The binder covers a largely nonpolar surface of an MD-2-related lipid-recognition domain-containing protein from Drosophilinae flies. The site brings together a short helix with its preceding loop, the start of a strand, and a proline-rich loop.

Target: MWLQLGLWMLLNEATHARLLKFTNVKCLELPTNGGFCRYDYCRLKVVRRNHVELSLKVTLLELPVTNLTTRLQCFQRRDGYRPFLYNILFDFCKLMGARKYQLSFERFVFDTIRQHSNFNHTCPWTENYMMVDKFALDINKMNMPVPPGVYRLDFTFYAYGIARSLTQVYFEKLD

Starting binder, a nanobody: QVQLQESGGGLVQAGGSLRLSCAASGNPFALFLVGWYRQAPGKEREFVAAIIGGTITDYADSVKGRFTISRDNAKNTVYLQMNSLKPEDTAVYYCASGGRLYWGQGTQVTVSS

The two are predicted to dock like this:
Amino acid sequence: MWLQLGLWMLLNEATHARLLKFTNVKCLELPTNGGFCRYDYCRLKVVRRNHVELSLKVTLLELPVTNLTTRLQCFQRRDGYRPFLYNILFDFCKLMGARKYQLSFERFVFDTIRQHSNFNHTCPWTENYMMVDKFALDINKMNMPVPPGVYRLDFTFYAYGIARSLTQVYFEKLD
Amino acid sequence: QVQLQESGGGLVQAGGSLRLSCAASGNPFALFLVGWYRQAPGKEREFVAAIIGGTITDYADSVKGRFTISRDNAKNTVYLQMNSLKPEDTAVYYCASGGRLYWGQGTQVTVSS
């Protein structure tokens, strides 16, 4: 009886702590974009149960790009999506190019994305695109620094001080 | 929402030690990602150390080997142990929660020659 109860508790704890996946994505060209960039595609693909891949590609129509700033803002779903815990403005060129970037939420997020992207160099950005390909969240590789819940991360991209695009990624964490 | 309070600052001789504390109230995850920053008069605020979870840490080059960041979950408190202090470490020290959205009021550290 004690062994069976202990096994039941272990199985429930493991099941409860084993979910981190994308649930939606929205990619928006902002009114102030001015033809600077466009999304070529922006989608999720359900590959299997609890494994969802994000793919997106942005064409850059003004090159080279030497000035990129990002606002990374977190929202938790309650009665609607409410600002929660993180609202960070950072230099994206510096993040991509720094040998030693301080441990931070923006570094944590982009370290998980980097190997599924062409973010392997920095500004001056001379390629006519920026891309994330088949990126899936992985509970075994990531300890997302939020409590269990349903979330949205907003990435607002600014080039030369002007808001150009907004990528909204939705995800669920169950510990 | 989240309120952060630093303590443990003071005046210390060069070569001495201090331990700063950052206590949080509000959100139980407030100290999951915490950074220490410092600002000397006339200078920009600079990164000192950060901790995510219980074990992943990072330090500014100027403090590596002398400062240690740690977390006590039972007390909902993050510590910065500062050893081998130098006059150059004189600053107001701030703790900031995760995304630098929430800041404490700061604690003065003064290191005399």

Residues are numbered sequentially along each chain, with no antibody numbering scheme, and all changes are in the binder. Every structure and outcome here is a computational prediction, untested by experiment. Each mutant is built on the best design so far and compared with it.

Problem. In CDR2, I52 touches target L103, F108 and P145, and I56 touches L103. D58 rests on target L103, hydrogen-bonds to its backbone and forms a salt bridge with R107. What do I52K, I56L and D58Y do together?

Solution. They bring a large predicted loss, with no reliable placement of the binder. Lysine may be costly in nonpolar surroundings, and tyrosine cannot keep the salt bridge, but their effects are not separated.

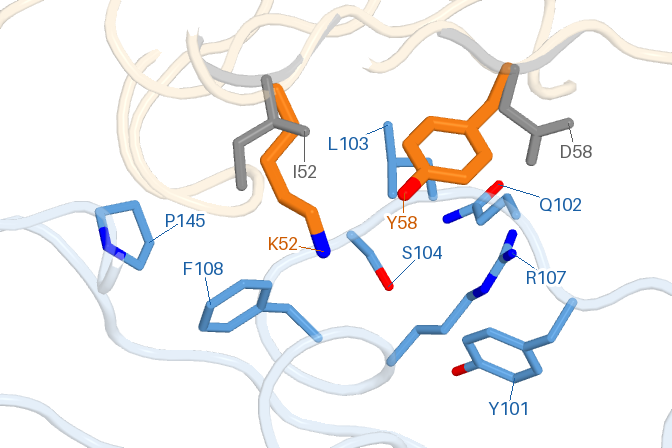
I52K and D58Y overlaid on the earlier pose near target L103, R107 and F108, with old side chains gray, new ones orange and target residues blue. Throughout, dashed lines are the polar contacts of just the one model drawn; the discussion ignores those that don't recur across predictions.

Problem. G99 in CDR3 only grazes the target from L85 to I88. How does G99F fare?

Solution. It is predicted to be very harmful, and the complex becomes uncertain. A rigid ring may not fit here.

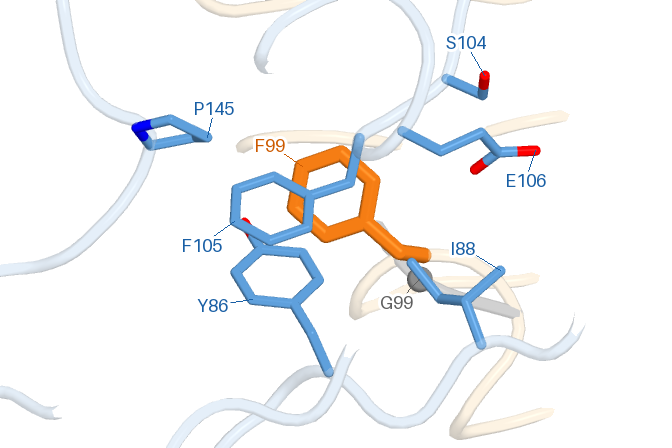
G99F overlaid on the earlier pose, with target Y86, I88 and F105.

Problem. Binder L101 in CDR3 lies against target L85. What happens with L101Q?

Solution. This is a predicted gain, and it is carried forward. Glutamine meets target N87 and hydrogen-bonds to its backbone, while binder Y37 gains a hydrogen bond to target Q102. The amide probably satisfies an exposed backbone group that leucine cannot.

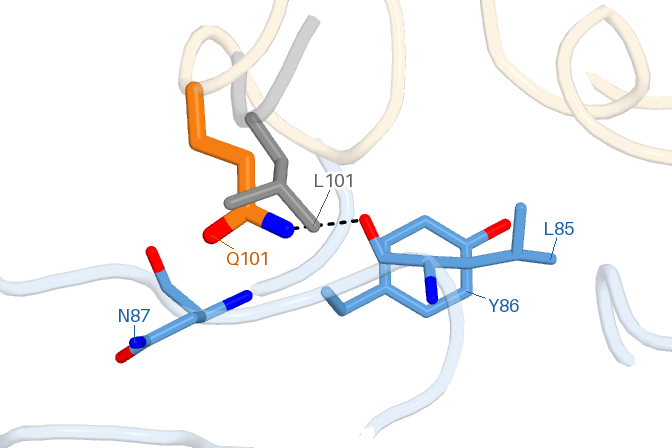
L101Q beside target L85, Y86 and N87.

Problem. I52 now contacts target L103 and F108, I56 contacts L103, and D58 both touches L103 and bonds to its backbone. What follows from I52V, I56V and D58Y?

Solution. A large loss is predicted, and no dependable pose emerges. Shorter side chains may leave target L103 poorly covered, though D58Y, shared with the first mutant, is also a suspect.

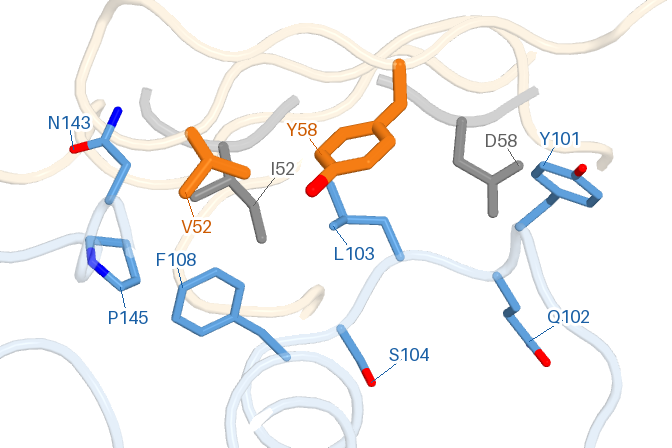
I52V and D58Y near target L103 and F108.

Problem. I52 leans on target L103 and F108. In CDR3, G98 skims target L85 to I88, and G99 skims Y86 and I88. What about I52M, G98A and G99N?

Solution. The set is predicted to be helpful and joins the best design so far. M52 keeps isoleucine's partners, and A98 meets target L85 and Y86. N99 touches target Y86, I88 and S104 and hydrogen-bonds to E106 and the F105 backbone.

The binder shifts, bringing its P28 to target P147 and its F29 to L85 and M144, while giving up the D58 backbone bond and a salt bridge from D61 to target K100. Small side chains probably fill space the glycines left empty, with asparagine suiting the polar start of the helix, but no single change can take the credit.

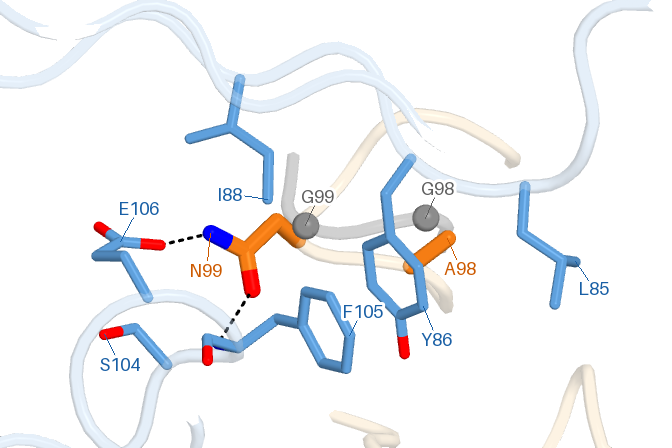
G99N and G98A among target L85, Y86, I88, F105 and E106.

Problem. F29 in CDR1 touches target L85, M142, M144 and V146. In CDR3, A98 touches target L85 and Y86, and binder Y102 touches L85. How do F29Y, A98S and Y102F compare?

Solution. The result is a predicted loss. The pose moves, Y29 lies along target P145 to P147, S98 hardly reaches L85, and binder F102 has no lasting partner. Weaker packing around target L85 may contribute.

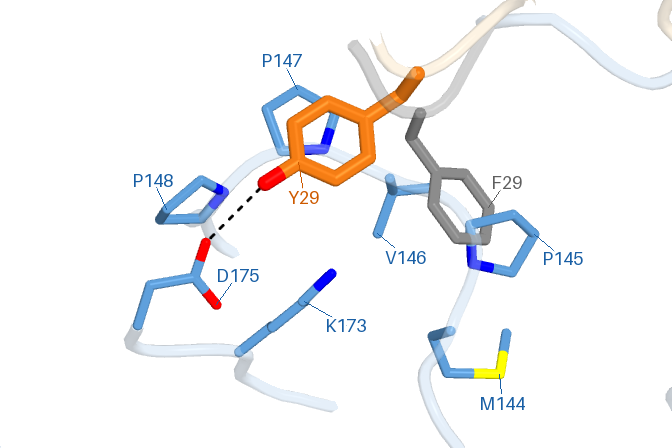
F29Y by target P145, V146 and P147.

Problem. In CDR1, F32 contacts target F105, F108, M142 and M144, and L33 contacts L103 and S104. N99 bonds to target E106 and the F105 backbone. What comes of F32P, L33I and N99L?

Solution. They are predicted to be very harmful, leaving the binder's position unresolved. Leucine cannot make asparagine's side-chain hydrogen bonds, and proline removes an aromatic ring and may distort CDR1. Either could matter.

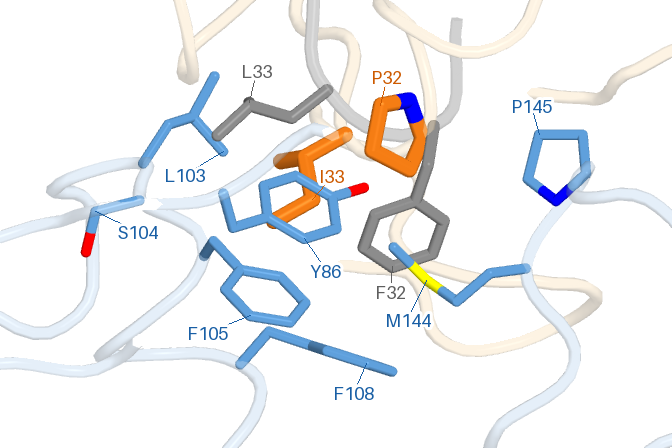
F32P and L33I near target L103, F105 and F108.

Problem. F29 still sits against target L85, M142, M144 and V146. What does F29Y do alone?

Solution. It gives a predicted loss. Y29 moves to target F84 and P147 as the pose shifts. Binder F32 leaves target F105 for P145 to P147, and binder N27 and P28 lose their contacts. In this background, the hydroxyl may fit poorly in the nonpolar site that phenylalanine occupies.

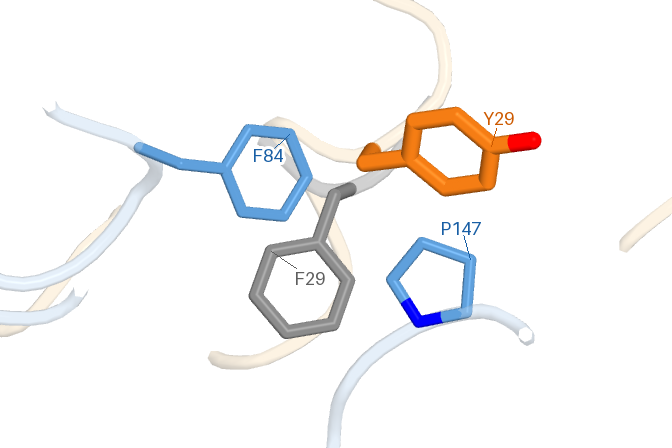
F29Y with target F84 and P147, the old binder overlaid on the new pose.

Problem. A50 in CDR2 just brushes target L103. What is the effect of A50I?

Solution. The change is predicted to be harmful. Isoleucine does reach target L103, but binder P28 loses target P147, and F29 trades L85 and M144 for P145. Extra bulk in CDR2 may unsettle CDR1, so a new contact need not improve the whole.

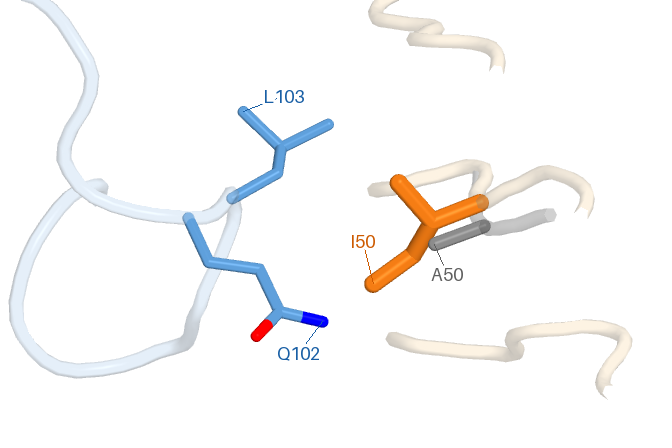
A50I next to target Q102 and L103.

Problem. F32 nestles against target F105, F108, M142 and M144. In CDR2, G54 grazes target N143 and T57 grazes L103. How do F32D, G54Q and T57G fare?

Solution. Together they produce a predicted loss. D32 touches target P145 and bonds to the V146 backbone, while Q54 and G57 make no stable contact. The new bond and a restored salt bridge from binder D61 to target K100 probably do not repay the lost aromatic packing.

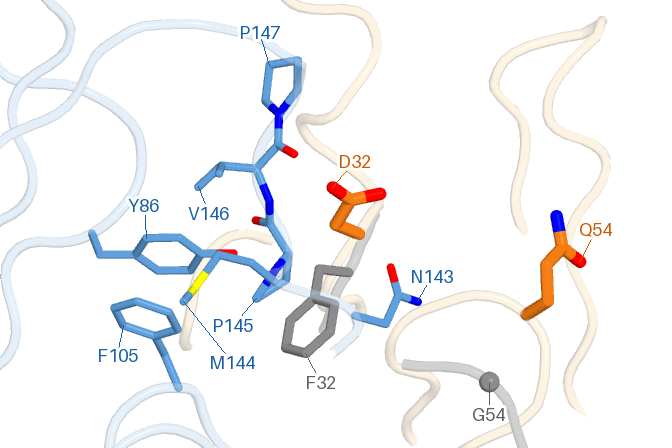
F32D and G54Q near target N143, P145 and V146.

Problem. F32 has those same nonpolar partners, L33 touches target L103 and S104, and binder Y102 touches target L85. What happens with F32N, L33F and Y102F?

Solution. A loss is predicted. In a shifted pose, F33 adds target F105 and binder D58 regains its original polar contacts, but N32 touches only target P145 and binder F102 disengages. Again, a small polar residue at 32 may leave the target's aromatic rings uncovered.

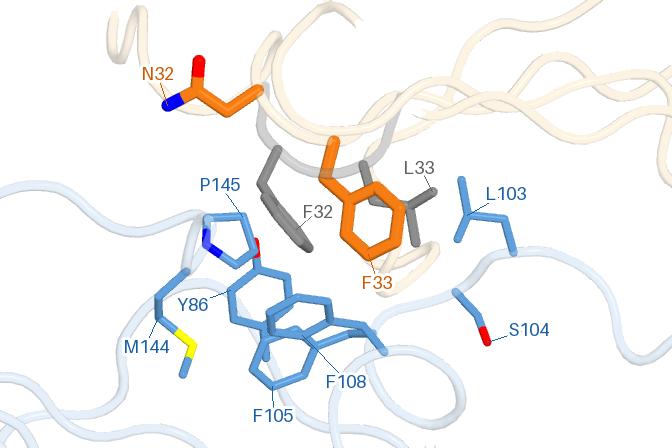
L33F and F32N with target L103, F105, F108 and P145.

Problem. F29 contacts target L85, M142, M144 and V146, and F32 contacts F105, F108, M142 and M144. Binder R100 in CDR3 has no persistent partner. What do F29Y, F32W and R100N do?

Solution. The combination is a predicted gain and is kept. The pose shifts, with Y29 along target P145 to P147 and W32 spanning F108 and P145. Binder N27 and P28 lose their contacts, and N100 makes no steady one. Since F29Y alone is harmful, its companions must matter. The broad tryptophan ring may support the new arrangement, though R100N could also contribute.

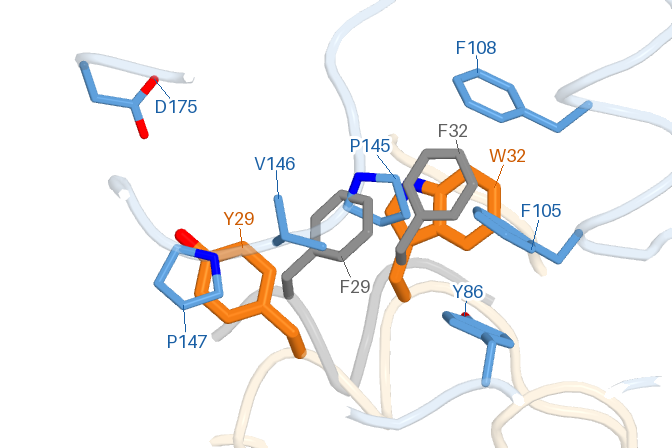
F29Y and F32W against target F108, P145, V146 and P147.

Problem. A30 in CDR1 skims target L85. D58 now pairs with target K100 and touches L103, and N99 bonds to target E106 and the F105 backbone. What about A30M, D58Q and N99D?

Solution. The predicted loss is large. M30 reaches target L85, and Q58 exchanges the salt bridge for bonds to the backbone of target Y101 and L103. D99 keeps the F105 bond but puts a negative charge beside target E106. That repulsion and the missing salt bridge plausibly outweigh the additions.

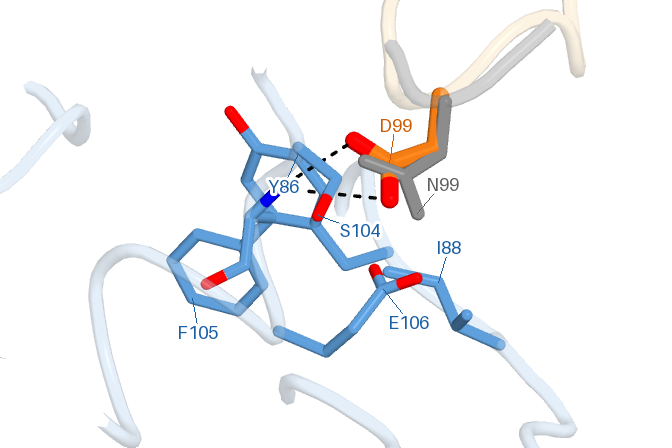
N99D near target S104, F105 and E106.

Problem. Y29 lines target P145 to P147, W32 touches F108 and P145, and binder Q101 bonds to the backbone of target L85 and N87. What follows from the reversions Y29F, W32F and Q101L?

Solution. They are predicted to be very harmful. Both phenylalanines keep the same partners, but binder L101 loses the hydrogen bonds and scarcely meets target L85. This fits the earlier gain from L101Q, although the smaller rings may also cost something.

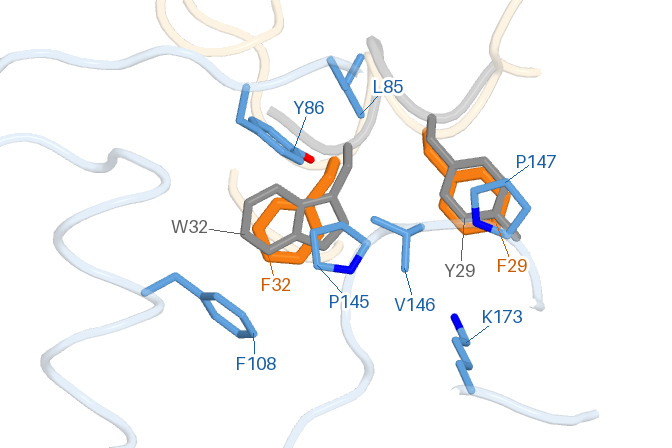
Y29F and W32F by target F108, P145, V146 and P147.

Problem. Y29 rests on target P145 to P147, while binder A30 and Y102 only brush target L85. How do Y29F, A30F and Y102I fare?

Solution. This mutant shows a large predicted loss. F29 moves to target F84 and P147, F30 still only grazes L85, and binder I102 has no steady partner. Binder A98 loses target Y86, and Q101 loses its bond to L85, suggesting a looser hold on the strand.

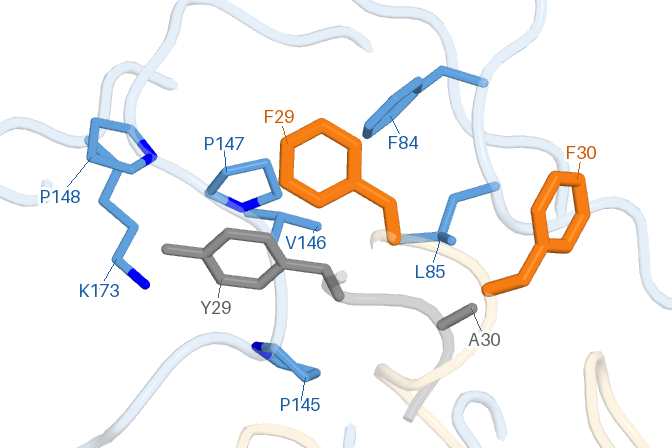
Y29F and A30F near target F84, L85 and P147.

Problem. Y29 covers target P145 to P147, T57 skims L103, and N99 bonds to E106 and the F105 backbone. What do Y29T, T57V and N99D do?

Solution. They add up to a predicted loss. T29 touches target L85 and V146 and bonds to the P145 backbone, while V57 stays peripheral. D99 again faces target E106, making repulsion a likely contributor, though it is never tested alone.

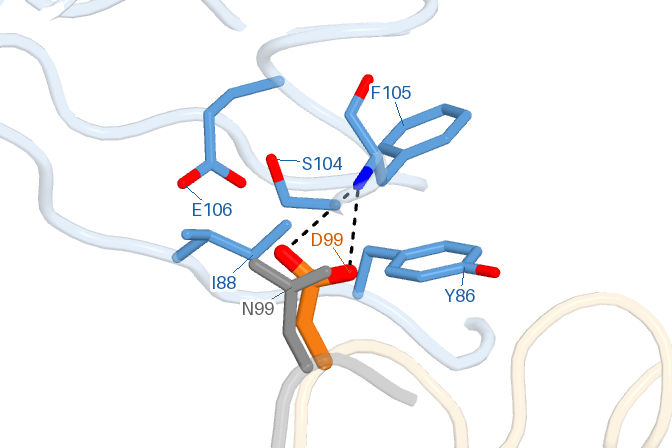
N99D with target I88, F105 and E106.

Problem. I56 touches target L103, T57 grazes it, and A98 sits against target Y86. What happens with I56V, T57M and A98D?

Solution. The set is predicted to be very harmful, and the binder cannot be placed with confidence. Burying a charge against target Y86 may be costly, as may shortening residue 56, but no contacts are available to decide.

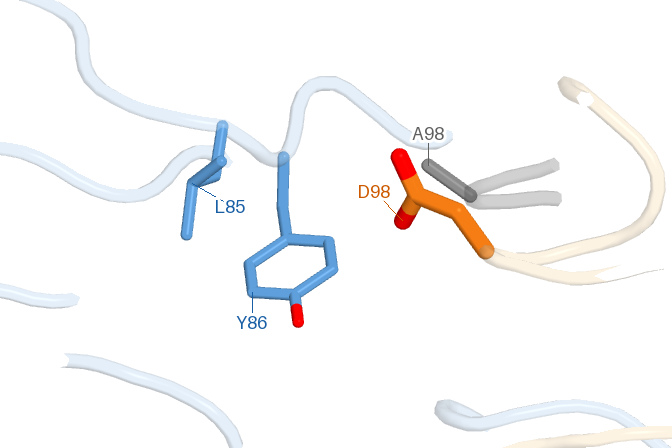
A98D beside target L85 and Y86.

The best design overall carries F29Y, F32W, I52M, G98A, G99N, R100N and L101Q. It is a large predicted gain over the start, with a moderately confident modelled interface.

Final binder: QVQLQESGGGLVQAGGSLRLSCAASGNPYALWLVGWYRQAPGKEREFVAAIMGGTITDYADSVKGRFTISRDNAKNTVYLQMNSLKPEDTAVYYCASANNQYWGQGTQVTVSS

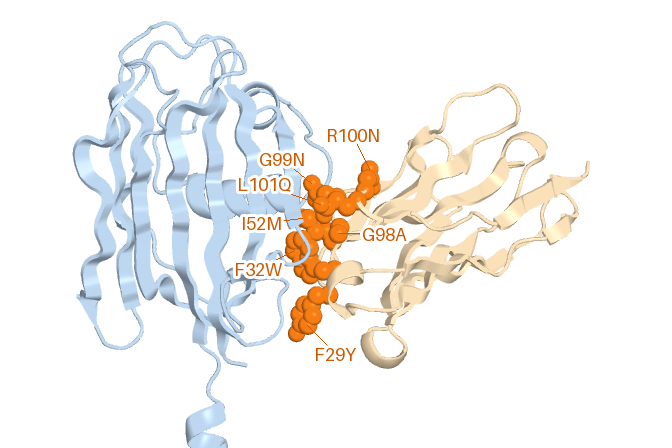
The final complex, with the target pale blue, the binder pale orange and side chains that differ from the start as orange spheres.

For this target, the predictions favor nonpolar cover next to well-placed amides. Binder L33, M52 and I56 surround target L103, and D58 adds a salt bridge to target K100. A large aromatic at binder 32 covers target F108 and P145. Tyrosine at 29 follows the proline-rich loop, but is favored only in company with W32 and N100. In CDR3, a small nonpolar residue at 98 meets target Y86, asparagine at 99 bonds to target F105 and E106, and glutamine at 101 bonds to the backbone of target L85 and N87.

The predictions disfavor phenylalanine at binder 99, isoleucine at 50 and leucine at 101. With less certainty, because these changes come in groups, they also argue against negative charge at 98 or 99, small polar residues or proline at 32, and replacing D58.